# Nanobody replacements against a death-on-curing family toxin

The target is a type II toxin-antitoxin system death-on-curing family toxin from Paracoccaceae.

Target sequence: MILPDAATLRIFHDAQLKRFGGAPGLRDPGLLEAAVGRVHSALAYVEMDAVEAAAMLCHAVLKNHAFVDGNKRTAYGALVMVLAGNGLRLKAGDMEIADMILTAAGSQDGHDVIADWLRPRVDAR

Starting nanobody, numbered sequentially along the chain: QVQLQESGGGLVQAGGSLRLSCAASGNISLDYGAGWYRQAPGKEREFVAAIFVFGITGYADSVKGRFTISRDNAKNTVYLQMNSLKPEDTAVYYCASLFGRYWGQGTQVTVSS

The two are predicted to dock like this:
């Protein structure tokens, strides 16, 4: 399983904020490390595919809310990085993706809802 | 057998330009993310530039405005255009996949004053 690390996510977060705007800053580095660490810990103990790993990382970044701003955009980027790094492509429109991310950010649901949303919208590259 | 091959290094005078290339072979794709790192003698390897999904690019503060990373997905190749080079840019430059799994052998860049 190929995953971005916290350093990669920080660089991506900074780059997208500089391009698209938003307040800079990593509010709590420990929360970002915990989001990445949760997925690594899960991979050590359960079998999961790239869709589940992408969903779990996306969910963890959304919920841990480690950045001052841009948490949703970073979560989306992390999701796509995991899918793409593991040979998968997301086939969905921008509005559809934005709606899913916004709903997940405001929901008490677990990462399984994100994984279920992804499965019919992902194919091999 | 995935390989990253850097090219384009060399000796250049301060204020000059170089263009580095990094070609990936095998089943690795650089369109998900690739980066450039550099290491000067006696120093730790440091981040220089990255290109991510969606075409988002990021740069170290020391090179911002002078260096440009780009990607040609059809050639599975990433480039680093280095302008306004300074002696402090002297280093071995490494191409890497953004997940750090694959690294090139490095190419020497030397900027004379």
């Amino acid at each position: 399983m190929i995953l971005p690390d916290a350093a990669t996510l920080r660089i991506f977060h900074d780059a997208q904020l500089k391009r698209f705007g938003g307040a800079p800053g990593l509010r709590d580095p420990g929360l970002l490390e915990a989001a990445v660490g949760r997925v690594h810990s899960a991979l050590a103990y359960v079998e999961m595919d790239a869709v589940e790993a992408a969903a779990m990382l996306c969910h963890a970044v959304l919920k841990n809310h480690a950045f001052v701003d841009g948490n949703k955009r970073t979560a989306y980027g992390a999701l796509v990085m995991v899918l793409a790094g593991n040979g998968l492509r997301l086939k969905a429109g921008d509005m559809e993706i934005a709606d899913m991310i916004l709903t997940a950010a405001g929901s008490q649901d677990g990462h399984d809802v994100i994984a279920d949303w992804l499965r019919p919208r992902v194919d091999a590259r | 057998q995935v390989q990253l091959q850097e090219s384009g290094g060399g000796l250049v005078q301060a204020g000059g330009s170089l263009r580095l290339s990094c070609a990936a072979s095998g089943n690795i794709s650089l369109d998900y993310g690739a980066g450039w790192y550099r290491q000067a003698p006696g120093k730790e390897r440091e981040f220089v530039a990255a290109i991510f999904v969606f075409g988002i690019t990021g740069y170290a503060d020391s090179v911002k405005g002078r260096f440009t990373i780009s990607r040609d997905n059809a050639k599975n190749t990433v480039y680093l255009q280095m302008n306004s080079l300074k002696p402090e840019d002297t280093a071995v430059y490494y191409c890497a996949s953004l997940f750090g799994r694959y690294w090139g052998q490095g190419t020497q860049v030397t900027v004379s004053s």

All structures and outcomes described here are computed predictions, not measurements.

## Round 1

The binder receives isoleucine in place of Asp31, methionine in place of Val53 and leucine in place of Phe54. Asp31, in CDR1, forms a salt bridge with target Arg125. In CDR2, Val53 touches target Val80 and Met81, and Phe54 touches target Phe12, Tyr76 and Val80.

The variant ranks lower than the starting design. Ile31 has no steady partner, Met53 meets target Phe12 and Val80, and Leu54 trades the ring's packing for a backbone hydrogen bond to target Arg19. The lost salt bridge and aromatic packing may both contribute.

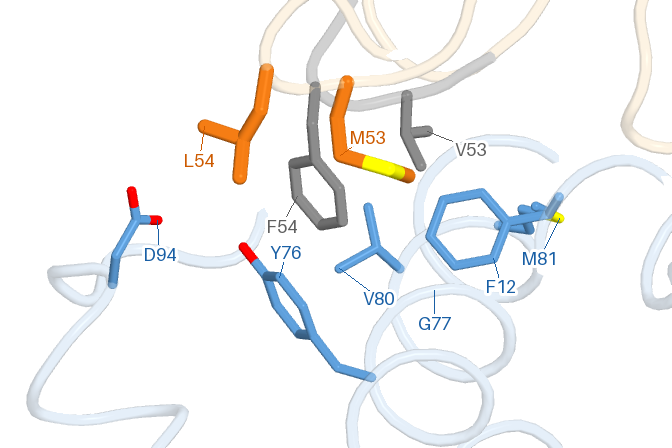
Leucine in place of Phe54 and methionine in place of Val53, with old side chains gray, new ones orange and target residues, including Phe12, Tyr76 and Val80, blue. These views use one predicted model apiece and draw its polar contacts as dashes; a bond that most other predictions lack is treated as absent in the text.

## Round 2

Leucine goes in place of binder Tyr32, which lies against target Ala84, Gly85 and Arg125.

The result ranks far lower than the start, and no reliable binding arrangement emerges. A branched side chain may fit poorly where the flat ring rests on small helix residues.

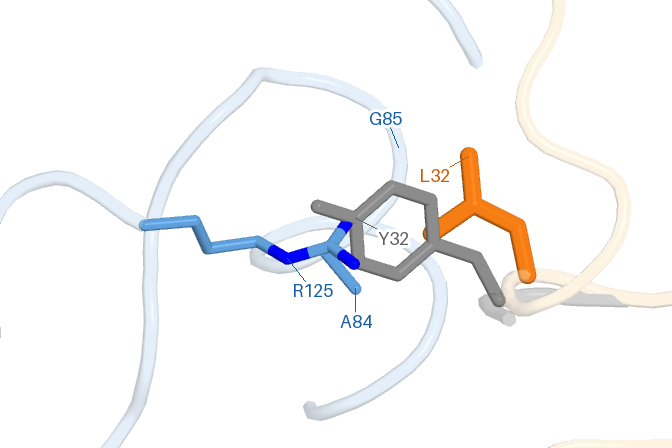
Leucine in place of Tyr32, beside target Ala84, Gly85 and Arg125.

## Round 3

This round puts glutamate in place of Asp31, tryptophan in place of Phe52 and asparagine in place of Gly55. Asp31 pairs with target Arg125, Phe52 sits among target Ile11, Phe12 and Met81, and Gly55 grazes target Arg19.

Against the start, the design ranks far lower. Its placement is uncertain; tryptophan may crowd the hydrophobic site, though its effect is not isolated.

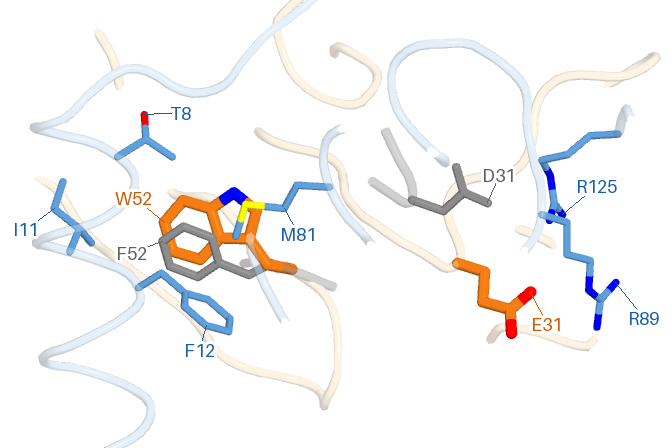
Tryptophan in place of Phe52 and glutamate in place of Asp31, with target Ile11, Phe12, Met81 and Arg125.

## Round 4

The binder takes lysine in place of Tyr32, leucine in place of Gly55 and tyrosine in place of Thr57. Tyr32 covers target Ala84, Gly85 and Arg125, while Gly55 and Thr57 brush target Arg19 and Ala15, respectively.

This combination ranks far lower than the start and yields no dependable complex. Losing the CDR1 ring or adding bulk to CDR2 could be responsible.

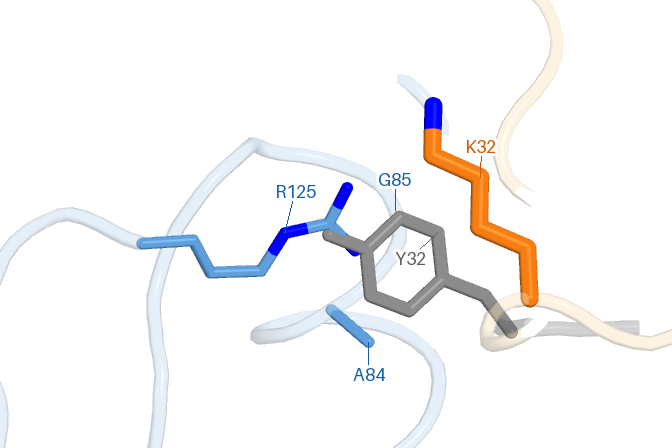
Lysine in place of Tyr32, near target Ala84, Gly85 and Arg125.

## Round 5

The replacements are threonine in place of Ser29, alanine in place of Gly33 and aspartate in place of Gly55. Ser29 lightly touches target Arg125, Gly33 has no steady contact, and Gly55 grazes target Arg19.

The variant ranks higher than the start and becomes the best design so far. Asp55 makes a backbone hydrogen bond to target Arg19, while Thr29 and Ala33 add no contacts. The bond may help, as may stiffer loops with fewer glycines, but the credit cannot be divided.

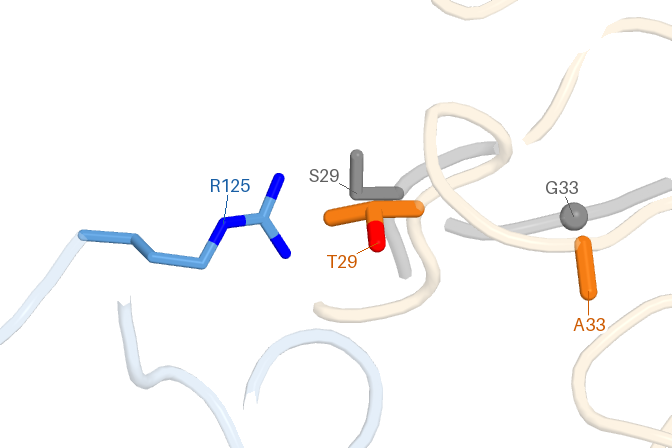
Threonine in place of Ser29 and alanine in place of Gly33, with target Arg125.

## Round 6

Glutamate goes in place of Tyr32, leucine in place of Phe52 and proline in place of Val53. On the target, the tyrosine touches Ala84 and Gly85; the phenylalanine, Thr8, Ile11, Phe12 and Met81; and the valine, Val80 and Met81.

The design ranks far lower than the best so far, with no trustworthy placement. Removing both rings probably strips away packing, and proline may distort CDR2.

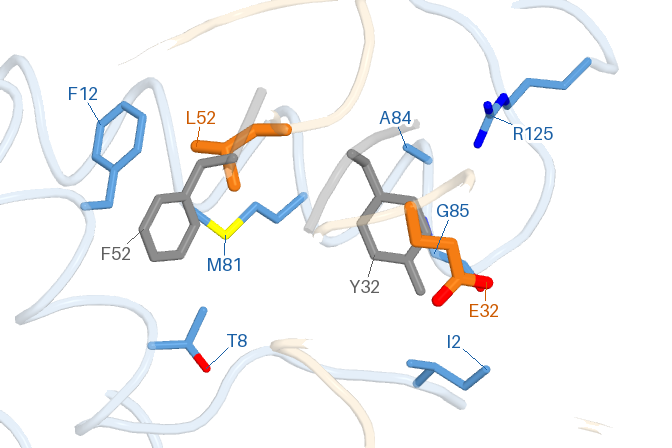
Leucine in place of Phe52 and glutamate in place of Tyr32, with target Phe12, Met81, Ala84 and Gly85.

## Round 7

The binder carries leucine in place of Tyr32, asparagine in place of Phe52 and tryptophan in place of Phe54. Tyr32 rests on target Ala84 and Gly85, and Phe52 on the patch around target Phe12. Phe54 meets target Phe12, Tyr76 and Val80, and its backbone bonds to target Arg19.

It ranks far lower than the best design so far. The complex is too uncertain to interpret, although Leu32 alone brings a similar drop in round 2.

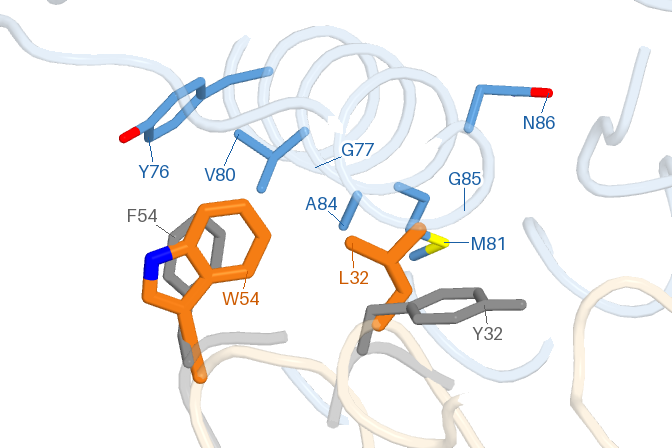
Tryptophan in place of Phe54 and leucine in place of Tyr32, laid onto the earlier design's pose beside target Tyr76, Val80, Ala84 and Gly85.

## Round 8

CDR2 receives tryptophan in place of Phe52 and isoleucine in place of Phe54. Both old rings touch target Phe12, with the first also reaching target Ile11 and Met81 and the second target Tyr76 and Val80.

The pair ranks far lower than the best design so far. No convincing binding geometry appears, suggesting that this surface needs particular shapes as well as hydrophobicity.

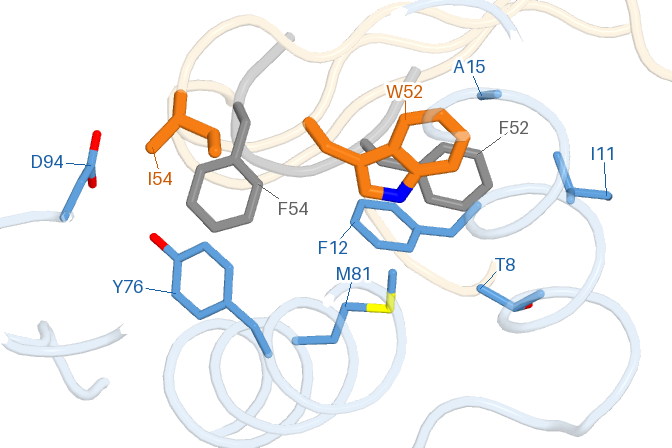
Tryptophan in place of Phe52 and isoleucine in place of Phe54, with target Ile11, Phe12, Tyr76 and Met81.

## Round 9

In CDR3, glycine goes in place of Arg101, which leans on target Ile2.

The variant ranks higher and is kept as the best design so far. Gly101 has no steady target contact, while binder Ile56 gains packing against target Arg19. Removing the large side chain may let the binder settle differently, but the contacts offer only a partial explanation.

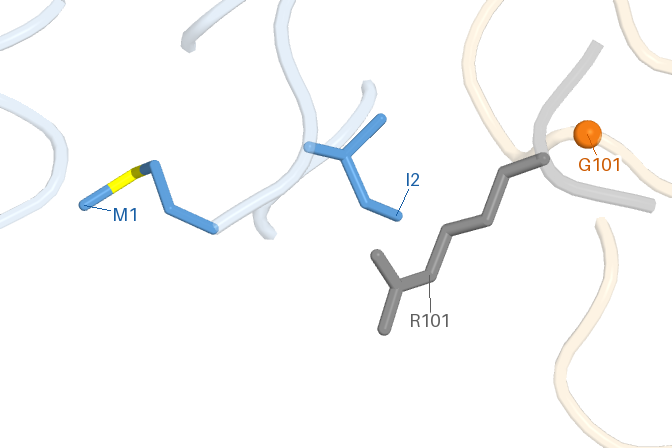
Glycine in place of Arg101, near target Met1 and Ile2.

## Round 10

This round puts glycine in place of Leu98 and lysine in place of Gly101. Leu98 only skims target Thr8, and Gly101 has no regular partner.

Together they rank higher than the best design so far, and both are carried forward. Lys101 lies against target Ile2, Gly98 brushes the same residue, and binder Val53 gains contact with target Phe12. Lysine's methylene chain may supply useful packing while glycine relaxes the loop, though neither is tested alone.

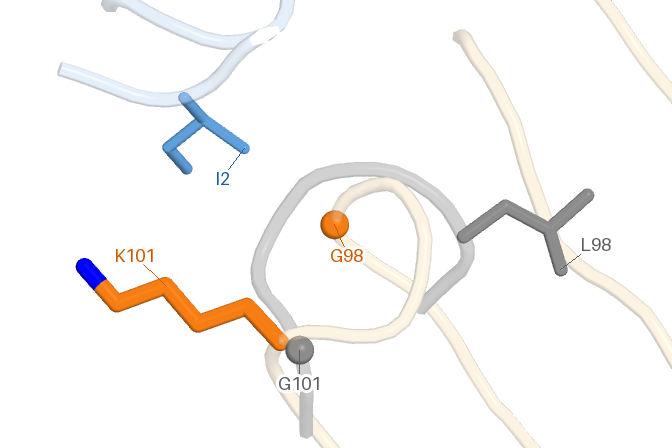
Glycine in place of Leu98 and lysine in place of Gly101 near target Ile2, with the old binder laid onto the new pose.

## Round 11

The binder takes threonine in place of Ile28, serine in place of Thr29 and isoleucine in place of Phe52. Ile28 has no steady contact, Thr29 grazes target Arg125, and Phe52 nestles against target Ile11, Phe12 and Met81.

Compared with the best design so far, this one ranks far lower. Ile52 touches target Thr8, Phe12 and Met81 but misses Ile11, and binder Phe54 and Asp55 lose their backbone bonds to target Arg19. The ring at 52 may help position the rest of CDR2.

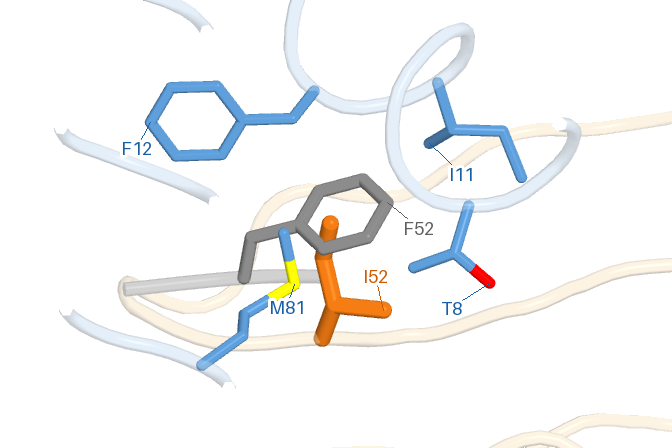
Isoleucine in place of Phe52, among target Thr8, Ile11, Phe12 and Met81.

## Round 12

Asparagine goes in place of Tyr32 and leucine in place of Phe99. Tyr32 covers target Ala84 and Gly85, while Phe99, in CDR3, contacts target Ile2, Leu3, Pro4, Thr8 and Met81.

The result ranks lower than the best design so far. Asn32 touches target Met81 and Ala84 and hydrogen-bonds to the former's backbone. Leu99 loses target Thr8, and binder Ile56 loses target Arg19. The new bond apparently does not repay the lost packing.

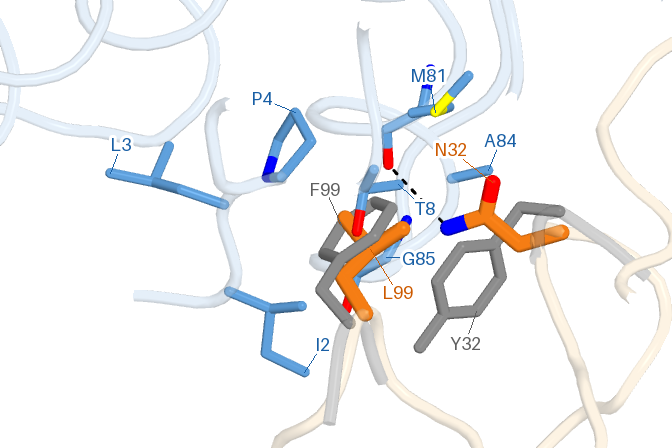
Leucine in place of Phe99 and asparagine in place of Tyr32, with target Ile2, Pro4, Thr8, Met81 and Ala84.

## Round 13

The replacements are glutamate in place of Thr29, methionine in place of Thr57 and isoleucine in place of Phe99. The threonines brush target Arg125 and Ala15, respectively, and Phe99 spans the target's N-terminal loop, Thr8 and Met81.

This design ranks far lower than the best so far. Glu29 has no steady partner, Met57 still only grazes target Ala15, and Ile99 keeps the loop but loses target Thr8 and Met81. Isoleucine's shorter reach is a plausible cause.

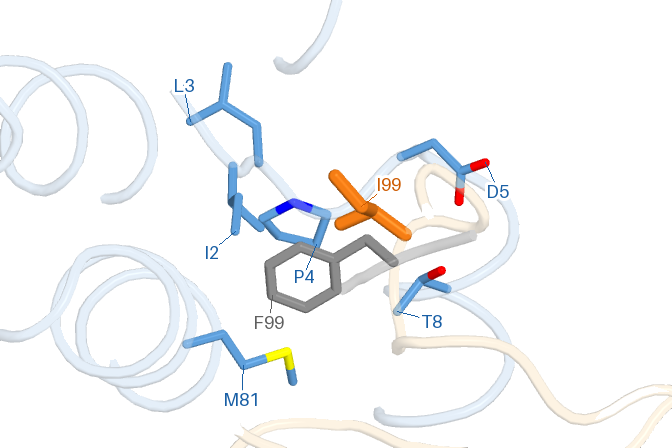
Isoleucine in place of Phe99, with target Ile2, Leu3, Pro4, Thr8 and Met81.

## Round 14

Glutamine goes in place of binder Asp55, whose backbone hydrogen-bonds to target Arg19.

The ranking is essentially unchanged, and the best design so far keeps aspartate. Gln55 makes the same backbone bond, which suggests that a negative charge matters little here.

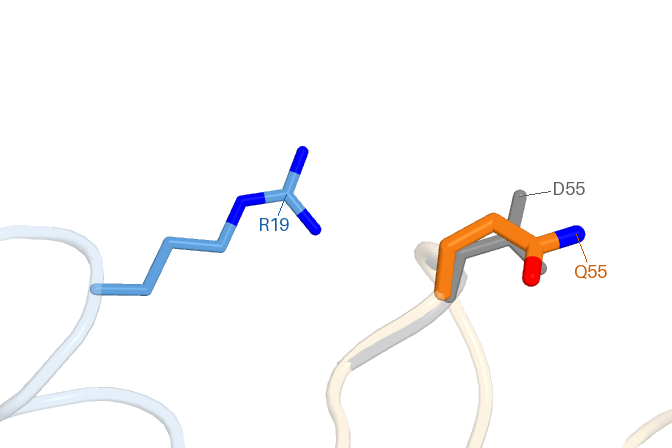
Glutamine in place of Asp55, beside target Arg19.

## Round 15

The binder receives glycine in place of Asp31, the salt-bridge partner of target Arg125.

It ranks lower than the best design so far. Gly31 makes no steady contact, so this lone replacement points to a useful charge pair, although added loop flexibility could also contribute.

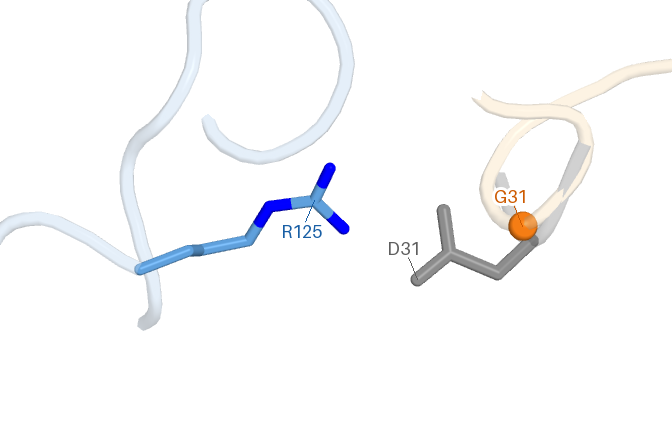
Glycine in place of Asp31, beside target Arg125.

## Round 16

This round puts aspartate in place of Thr29 and tryptophan in place of Phe99. Thr29 skims target Arg125, and Phe99 touches target Ile2, Leu3, Pro4, Thr8 and Met81.

The variant ranks far lower than the best design so far. Trp99 keeps the same partners and Asp29 loses only a marginal touch, so the contacts do not explain the drop. The larger ring may fit with strain, or an acid at 29 may be unfavorable.

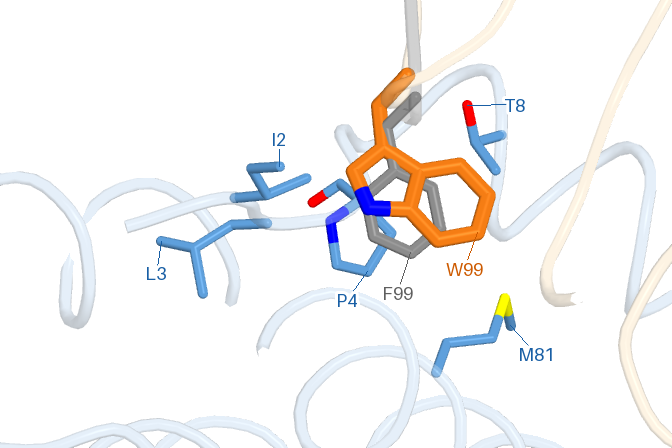
Tryptophan in place of Phe99, among target Ile2, Leu3, Pro4, Thr8 and Met81.

## Round 17

CDR2 takes asparagine in place of Phe52 and glutamate in place of Val53. Both old residues touch target Phe12 and Met81; the phenylalanine adds target Ile11, and the valine target Val80.

The pair ranks far lower than the best design so far, and the binder cannot be placed reliably. Burying an amide and a charge against this nonpolar surface probably costs too much hydration.

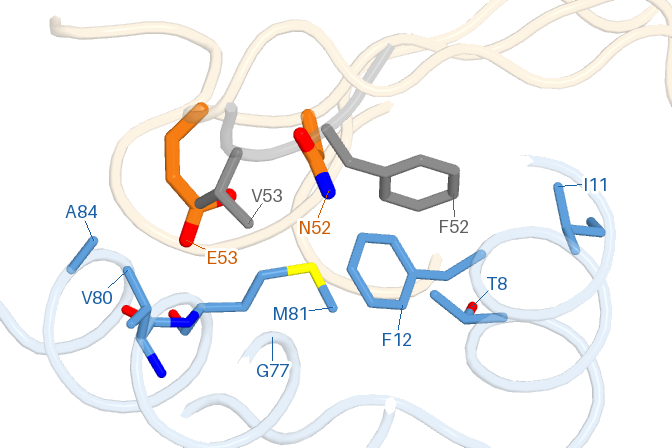
Glutamate in place of Val53 and asparagine in place of Phe52, laid onto the earlier design's pose beside target Ile11, Phe12, Val80 and Met81.

## Round 18

Glutamine goes in place of Phe52, leucine in place of Phe99 and valine in place of Tyr102. Phe52 contacts target Ile11, Phe12 and Met81, Phe99 reaches from the target's N-terminal loop to Met81, and Tyr102 grazes target Ile2.

Relative to the best design so far, the variant ranks far lower and lacks a credible binding arrangement. Since Leu99 permits a defined complex in round 12, the polar residue at 52 is the likelier cause.

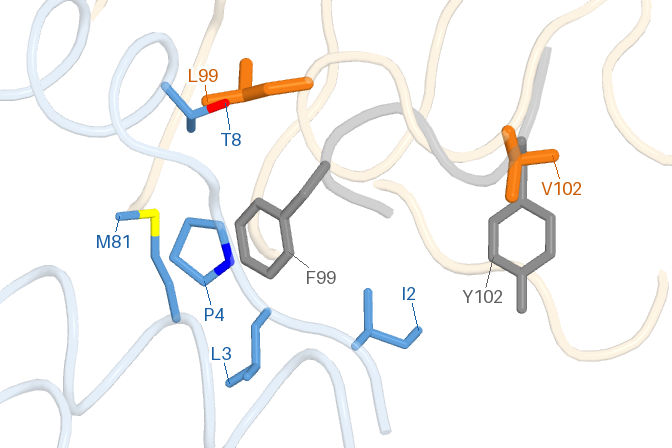
Leucine in place of Phe99 and valine in place of Tyr102, laid onto the earlier design's pose near target Ile2, Pro4, Thr8 and Met81.

## Round 19

The binder carries leucine in place of Phe52 and valine in place of Phe99. The first ring touches target Ile11, Phe12 and Met81, and the second target Ile2, Leu3, Pro4, Thr8 and Met81.

It ranks far lower than the best design so far. Leu52 retains the ring's partners, but Val99 holds only target Leu3 and Pro4. The smaller side chains probably leave the hydrophobic surface underfilled.

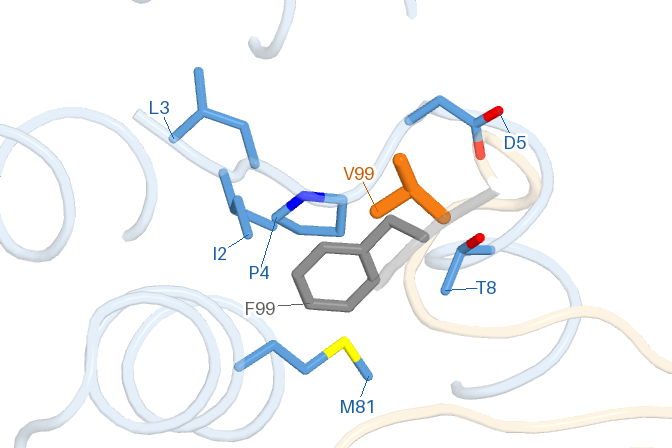
Valine in place of Phe99, with target Ile2, Leu3, Pro4, Thr8 and Met81.

## The final design

The best design overall comes from round 10 and ranks far higher than the start, with a confidently predicted interface. It differs from the start by Thr29, Ala33, Asp55, Gly98 and Lys101.

Final sequence: QVQLQESGGGLVQAGGSLRLSCAASGNITLDYAAGWYRQAPGKEREFVAAIFVFDITGYADSVKGRFTISRDNAKNTVYLQMNSLKPEDTAVYYCASGFGKYWGQGTQVTVSS

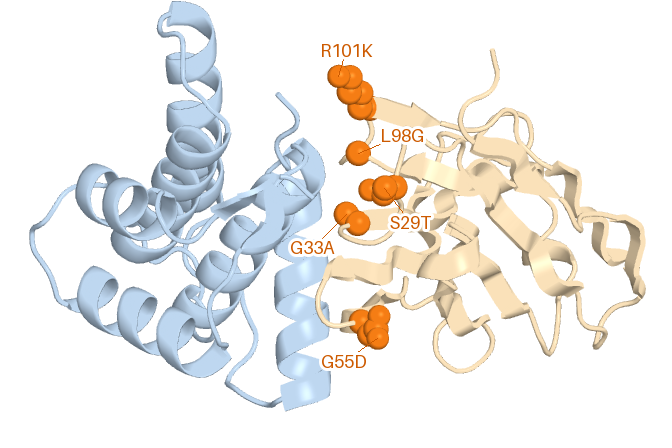
The whole final complex, with the target pale blue, the binder pale orange and side chains that differ from the start as orange spheres.

## What this target wants from a binder

The predictions favor phenylalanine at binder positions 52 and 99, the first against target Ile11, Phe12 and Met81, the second spanning the target's N-terminal loop, Thr8 and Met81. Every variant altering either ring ranks lower, though always with other replacements present. Binder Val53, Phe54 and Ile56 extend the nonpolar cover across the target's helices, and framework Phe47 meets target Ile11; positions 47 and 56 are never varied.

In CDR1, the predictions favor tyrosine at 32, over target Ala84 and Gly85, and aspartate at 31, opposite target Arg125. Binder positions 54 and 55 reach target Arg19 through backbone hydrogen bonds, and aspartate and glutamine serve about equally at 55. In CDR3, Gly98 is favored together with Lys101, which rests on target Ile2.

The changes to avoid, by these predictions, are polar residues in the hydrophobic center, smaller or larger substitutes for the central rings, leucine at 32 and loss of the salt bridge. The gains in predicted binding come from residues bordering an intact aromatic core.